Mutations in a minibinder against a bacterial YHS domain protein

The binder covered a patch of helices and loops on its target, a bacterial YHS domain protein, where aromatic and aliphatic side chains lay among polar groups and lysines. All structures and binding outcomes here were estimated by computation, and none was measured.

Target sequence: MKKAIMILTFLVLGLTTALKAQEKEIFQTEDGAIKGYDVVAYFKENKAVKGNKDFSYDWNGAKWYFSSKENMKAFKASPDKYAPQYGGYCAFGYAQGHASPTEPDVFSVIDGKLYLNYNQKVQQMWTKDIPGFIIKADKNYKVEKEKKKDN

Starting binder, 88 residues: SEYLRRLQELGEELLEEFRQERRRRLAQGVPIEEILSNEGEEQREEYMVRQVHEQLGPPETEEQEQDMYTMIFRVLMIFDAEGEALAQ

The binder's fourth helix made most of the starting interface, lying against target His98, Ser100, Tyr118, Lys121 and Val122. Each step mutated the running best, which at first was the starting design.

Step 1 changed binder Ala81 to Ser in the fourth helix, where the alanine grazed target Ala99 and Pro101. Next to the running best, the variant was predicted to bind about equally well, and it was not kept. The serine hydrogen bonded to the backbone of target Ala99 in a shifted pose. That bond may only have repaid the cost of taking the hydroxyl out of water.

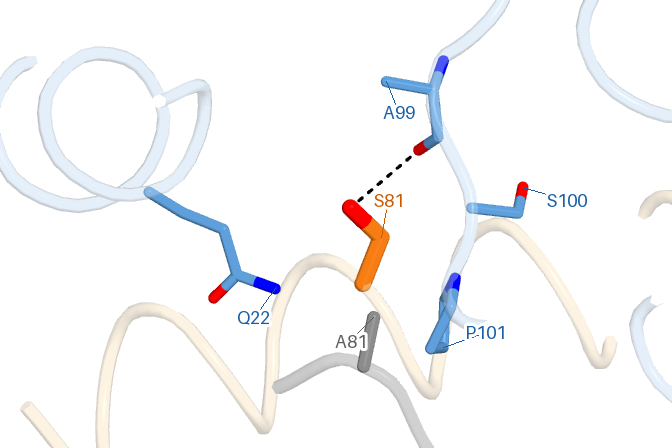
Binder Ala81 to Ser, with the old side chain gray, the new one orange, and target Gln22, Ala99, Ser100 and Pro101 blue. These views use one predicted model apiece and draw its polar contacts as dashes; some don't hold up in repeat predictions, and the text doesn't count them.

Step 2 changed binder Glu45 to Asp in the third helix. The glutamate formed a salt bridge with target Lys121. All told, the variant was computed to bind more weakly. It could not be placed on the target with confidence. Since aspartate kept the charge, its shorter reach was the likely problem.

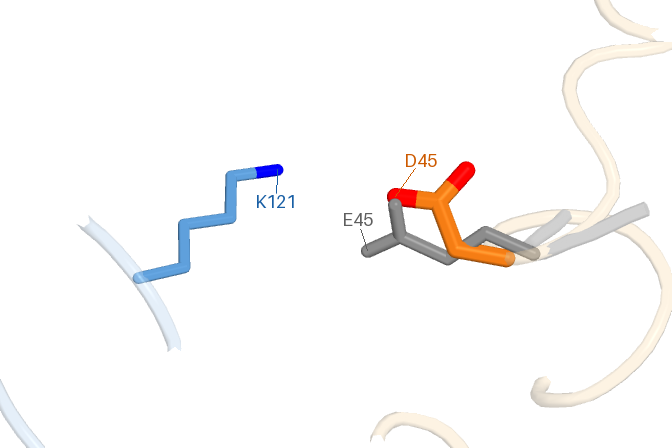
Binder Glu45 to Asp, laid onto the earlier design's pose, with target Lys121.

Step 3 changed the same partner of target Lys121, binder Glu45, to Gln. Predicted affinity after this mutation was reduced, and no reliable pose emerged. Glutamine kept the length but lost the charge, so the two substitutions together suggested that both mattered. Glu45 stayed.

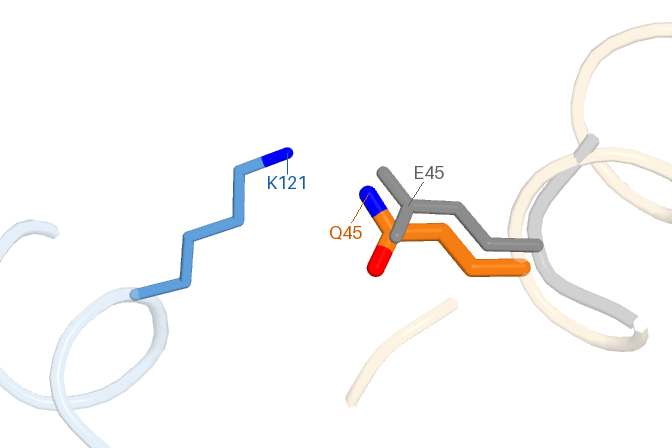
Binder Glu45 to Gln, with target Lys121.

Step 4 changed binder Phe73 to Asn in the fourth helix, where the ring rested on target Lys121 and Val122. The result was a predicted loss of affinity, and Phe73 was retained. The variant's placement was uncertain, but a small polar amide probably made a poor cover for the valine and the lysine's hydrocarbon stem.

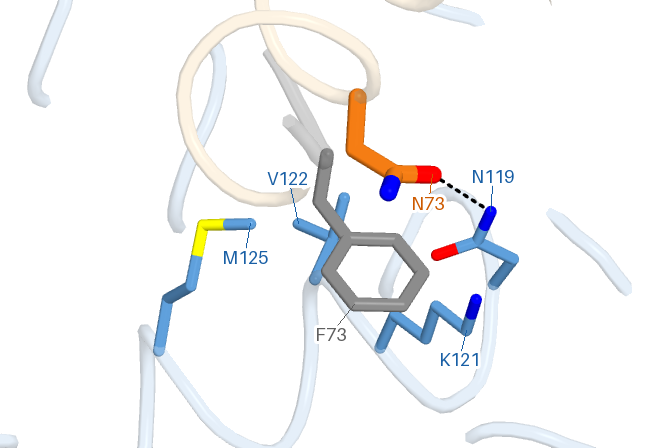
Binder Phe73 to Asn, with target Asn119, Lys121, Val122 and Met125.

Step 5 combined binder Glu41 to Lys in the third helix with Asp80 to Tyr and Glu82 to Asn in the fourth. Glu41 brushed target Tyr118 and Asn119, Asp80 lay against target Tyr118 and hydrogen bonded to it, and Glu82 had no lasting contact. This variant was modelled as binding more loosely, lacked a dependable pose and was dropped. Charge reversal or added bulk near the target tyrosine could have been responsible, but no single mutation could be blamed.

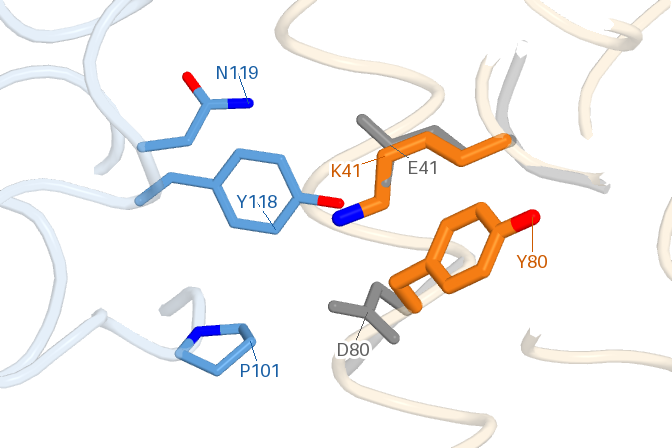
Binder Glu41 to Lys and Asp80 to Tyr, laid onto the earlier design's pose, with target Pro101, Tyr118 and Asn119.

Step 6 changed binder Glu82, which had no consistent partner on the target, to Tyr. The mutation had essentially no effect on predicted binding and was not kept. The tyrosine found no steady contact either. The pose moved and binder Met77 gained a backbone hydrogen bond to target Ser100, without evident benefit.

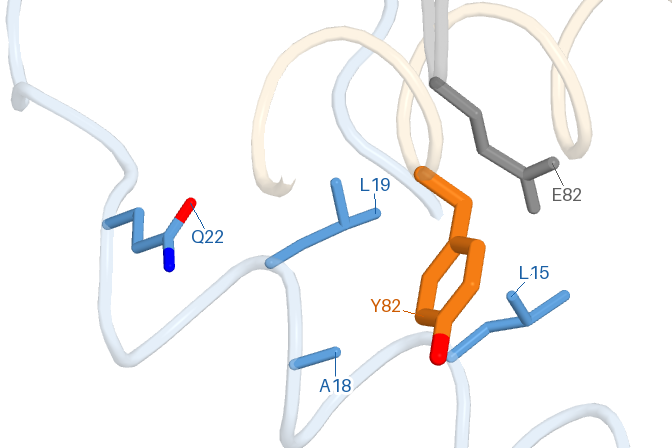
Binder Glu82 to Tyr, with target Leu15, Ala18, Leu19 and Gln22.

Step 7 changed binder Thr70 to Arg in the fourth helix, where the threonine lightly touched target Gln96 and Met125. Compared with the running best, the variant was predicted to bind worse, so Thr70 stayed. No trustworthy pose was found. A long, charged side chain may have been hard to accommodate there.

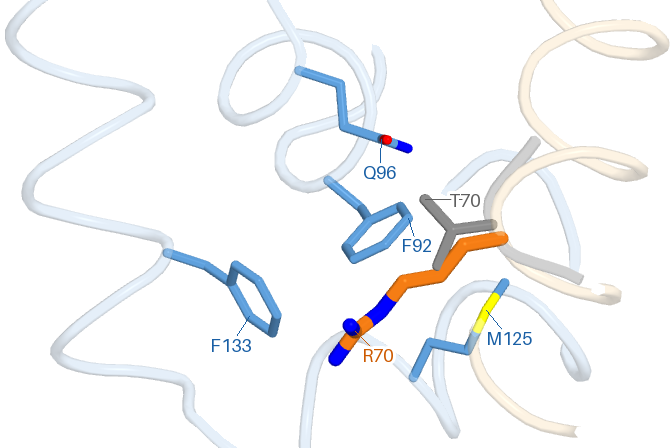
Binder Thr70 to Arg, with target Phe92, Gln96, Met125 and Phe133.

Step 8 changed binder Arg74 to Asn, one turn along the same helix. The arginine leaned on target His98. Overall, the variant was expected to bind far more strongly, and it became the running best. In a shifted pose, the asparagine hydrogen bonded to target Gln96 and His98 and nestled against Gln96. Its short amide, able both to donate and to accept hydrogen bonds, seemed well matched to this polar spot.

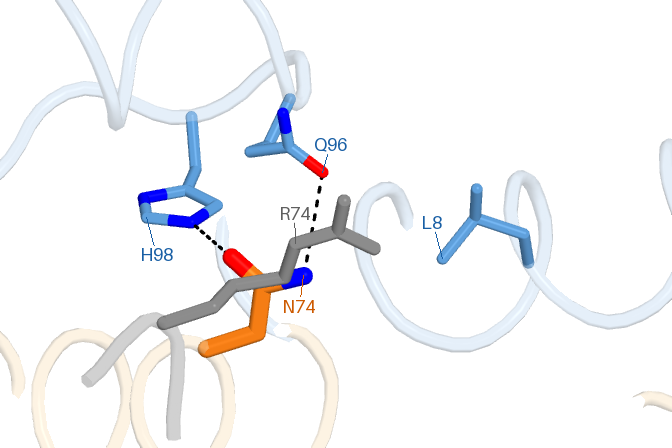
Binder Arg74 to Asn, with target Leu8, Gln96 and His98.

Step 9 changed binder Asn74 to His, replacing the amide bonded to target Gln96 and His98. Computed affinity afterward was greatly reduced, and Asn74 was kept. The variant had no well-defined pose. Histidine can also form hydrogen bonds, but its larger ring probably could not reproduce the amide's geometry.

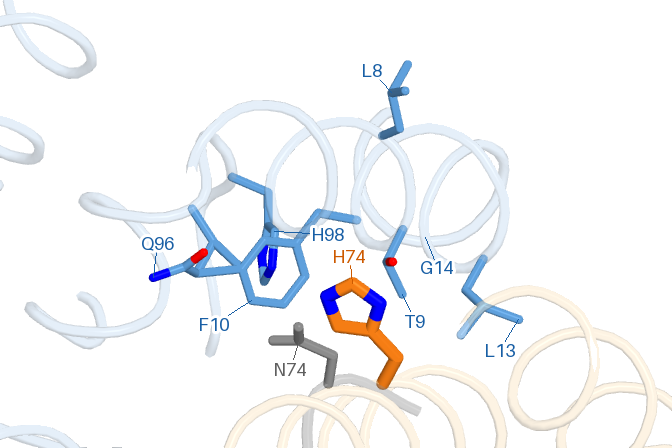
Binder Asn74 to His, with target residues including Phe10, Gln96 and His98.

Step 10 changed binder Gln8 to Tyr in the first helix, where the glutamine skimmed target Ile7. Predicted affinity came out roughly level, and the mutation was set aside. The tyrosine made the same faint contact, suggesting a position too peripheral for the ring to matter.

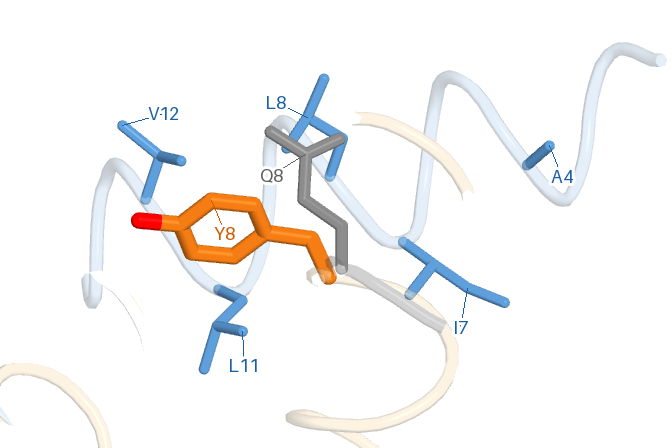
Binder Gln8 to Tyr, with target Ala4, Ile7, Leu8, Leu11 and Val12.

Step 11 changed binder Phe73 to Leu. In the running best, the ring lay against target Lys121, Val122 and Met125. With leucine, the binder was modelled as binding more tightly, and the mutation was carried forward. The pose shifted, and leucine kept target Lys121 and Val122 but not Met125, while binder Met77 lost its packing against target Cys90. These losses did not explain the gain, though a smaller hydrophobic side chain may have let the helix seat better.

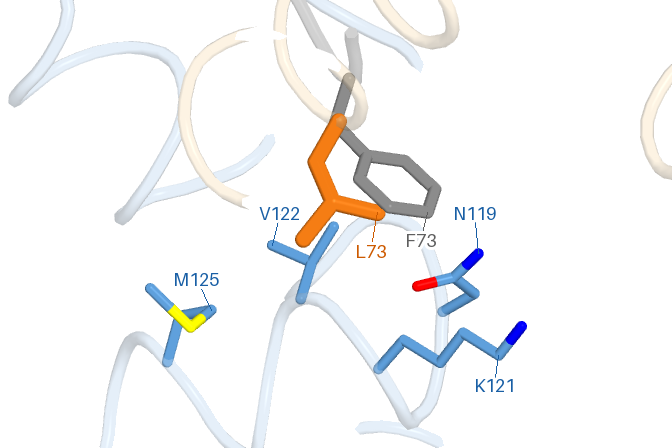
Binder Phe73 to Leu, with target Asn119, Lys121, Val122 and Met125.

Step 12 changed binder Leu73, which covered target Lys121 and Val122, to Asp. The mutation sharply weakened predicted binding and left the pose unresolved, so Leu73 stayed. As with asparagine earlier, the site appeared to need nonpolar surface, even with a positive lysine nearby.

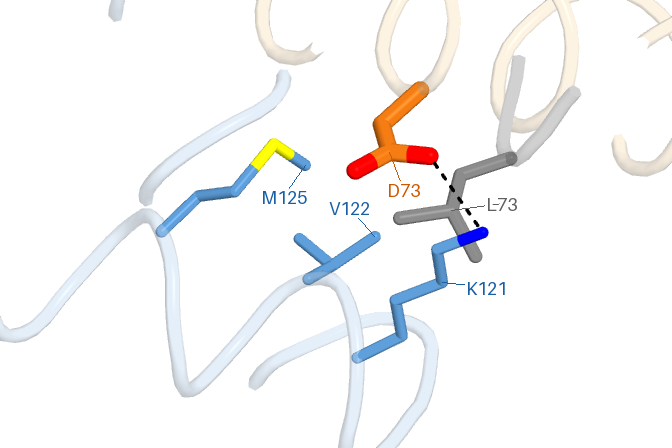
Binder Leu73 to Asp, with target Lys121, Val122 and Met125.

Step 13 changed binder Asp80 to His. The aspartate sat against target Tyr118 and hydrogen bonded to it. Next to the running best, the variant was predicted to bind better, and it took over that role. Histidine kept both interactions, so the contacts alone offered no explanation. Its ring may have fitted the tyrosine better, or cost less to bury than a carboxylate.

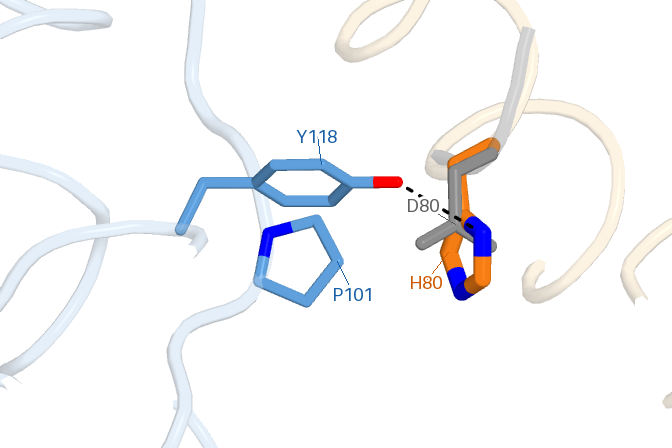
Binder Asp80 to His, with target Pro101 and Tyr118.

Step 14 changed binder Asn74, the hydrogen bonding partner of target Gln96 and His98, to Gln. All told, the variant was computed to bind far more weakly and was discarded. The binder shifted, and glutamine still touched target Gln96 but made neither hydrogen bond. The extra methylene probably carried the amide out of position. Arginine, histidine and glutamine, all larger than asparagine, had each fared much worse here.

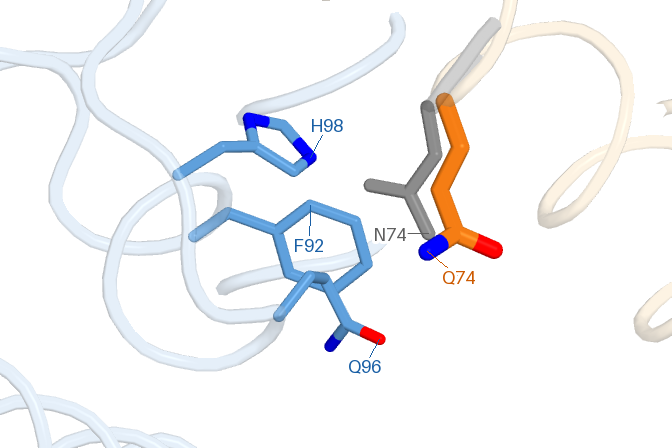
Binder Asn74 to Gln, with target Phe92, Gln96 and His98.

Step 15 combined binder Glu12 to Asp in the first helix with Gln66 to Asp and Glu84 to Met in the fourth. Glu12 grazed target Thr9, Gln66 rested on target Met125 and Lys128, and Glu84 just reached target Pro101. Predicted affinity after these mutations was improved, and the variant became the running best.

Asp12 lay against target Phe10, Asp66 kept the old packing and added a salt bridge to target Lys128, and Met84 covered target Phe27 and Pro101. Elsewhere, binder Met77 regained target Cys90, and binder His80 met target Pro101. The charge pair and the wider nonpolar contact were both plausible contributors, but no mutation was tested alone.

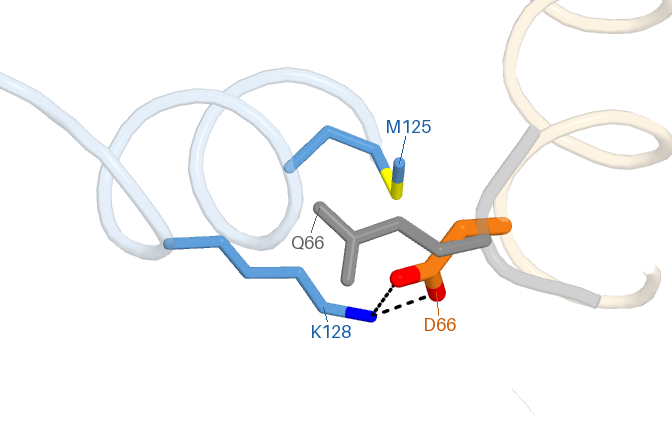
Binder Gln66 to Asp, with target Met125 and Lys128.

Step 16 changed binder Leu4 to Glu in the first helix, where the leucine had no stable target contact. Predicted affinity was about on par with the running best, which stayed as it was. The glutamate also found no steady partner, consistent with a position outside the interface.

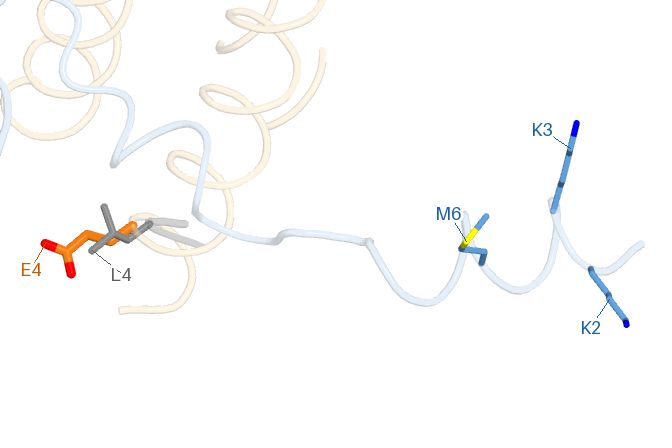
Binder Leu4 to Glu, with target Lys2, Lys3 and Met6.

The best design overall came from step 15 and carried Glu12 to Asp, Gln66 to Asp, Phe73 to Leu, Arg74 to Asn, Asp80 to His and Glu84 to Met. It was predicted to bind far better than the start, with a confidently modelled interface.

Final binder: SEYLRRLQELGDELLEEFRQERRRRLAQGVPIEEILSNEGEEQREEYMVRQVHEQLGPPETEEQEDDMYTMILNVLMIFHAEGMALAQ

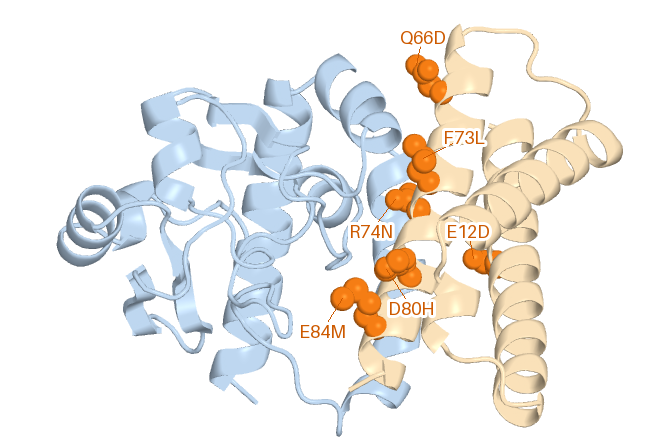
The whole final complex, with the target pale blue, the binder pale orange and the side chains that differ from the start as orange spheres.

Against this target, the predictions favored a binder whose fourth helix paired nonpolar packing with closely fitted polar groups. The clearest preferences were for binder Asn74 beside target Gln96 and His98, a hydrophobic residue at binder position 73 against target Lys121 and Val122, with leucine ahead of phenylalanine, and histidine over aspartate at binder position 80 beside target Tyr118. In the third helix, Glu45 appeared to need both its charge and its reach toward target Lys121.

Binder Asp12, Asp66 and Met84 were favored only as a set. Binder Met77 sat centrally among target residues including Cys90, Phe92 and Tyr118, with binder Ile78 on target His98 and binder Leu15 on target Phe10, though none of these was varied. Binder Glu41 ended up hydrogen bonded to target Tyr118 but was never changed alone. On the binder, the predictions argued against small polar or acidic residues at position 73, side chains larger than asparagine at 74, arginine at 70, and a shortened or neutral side chain at 45.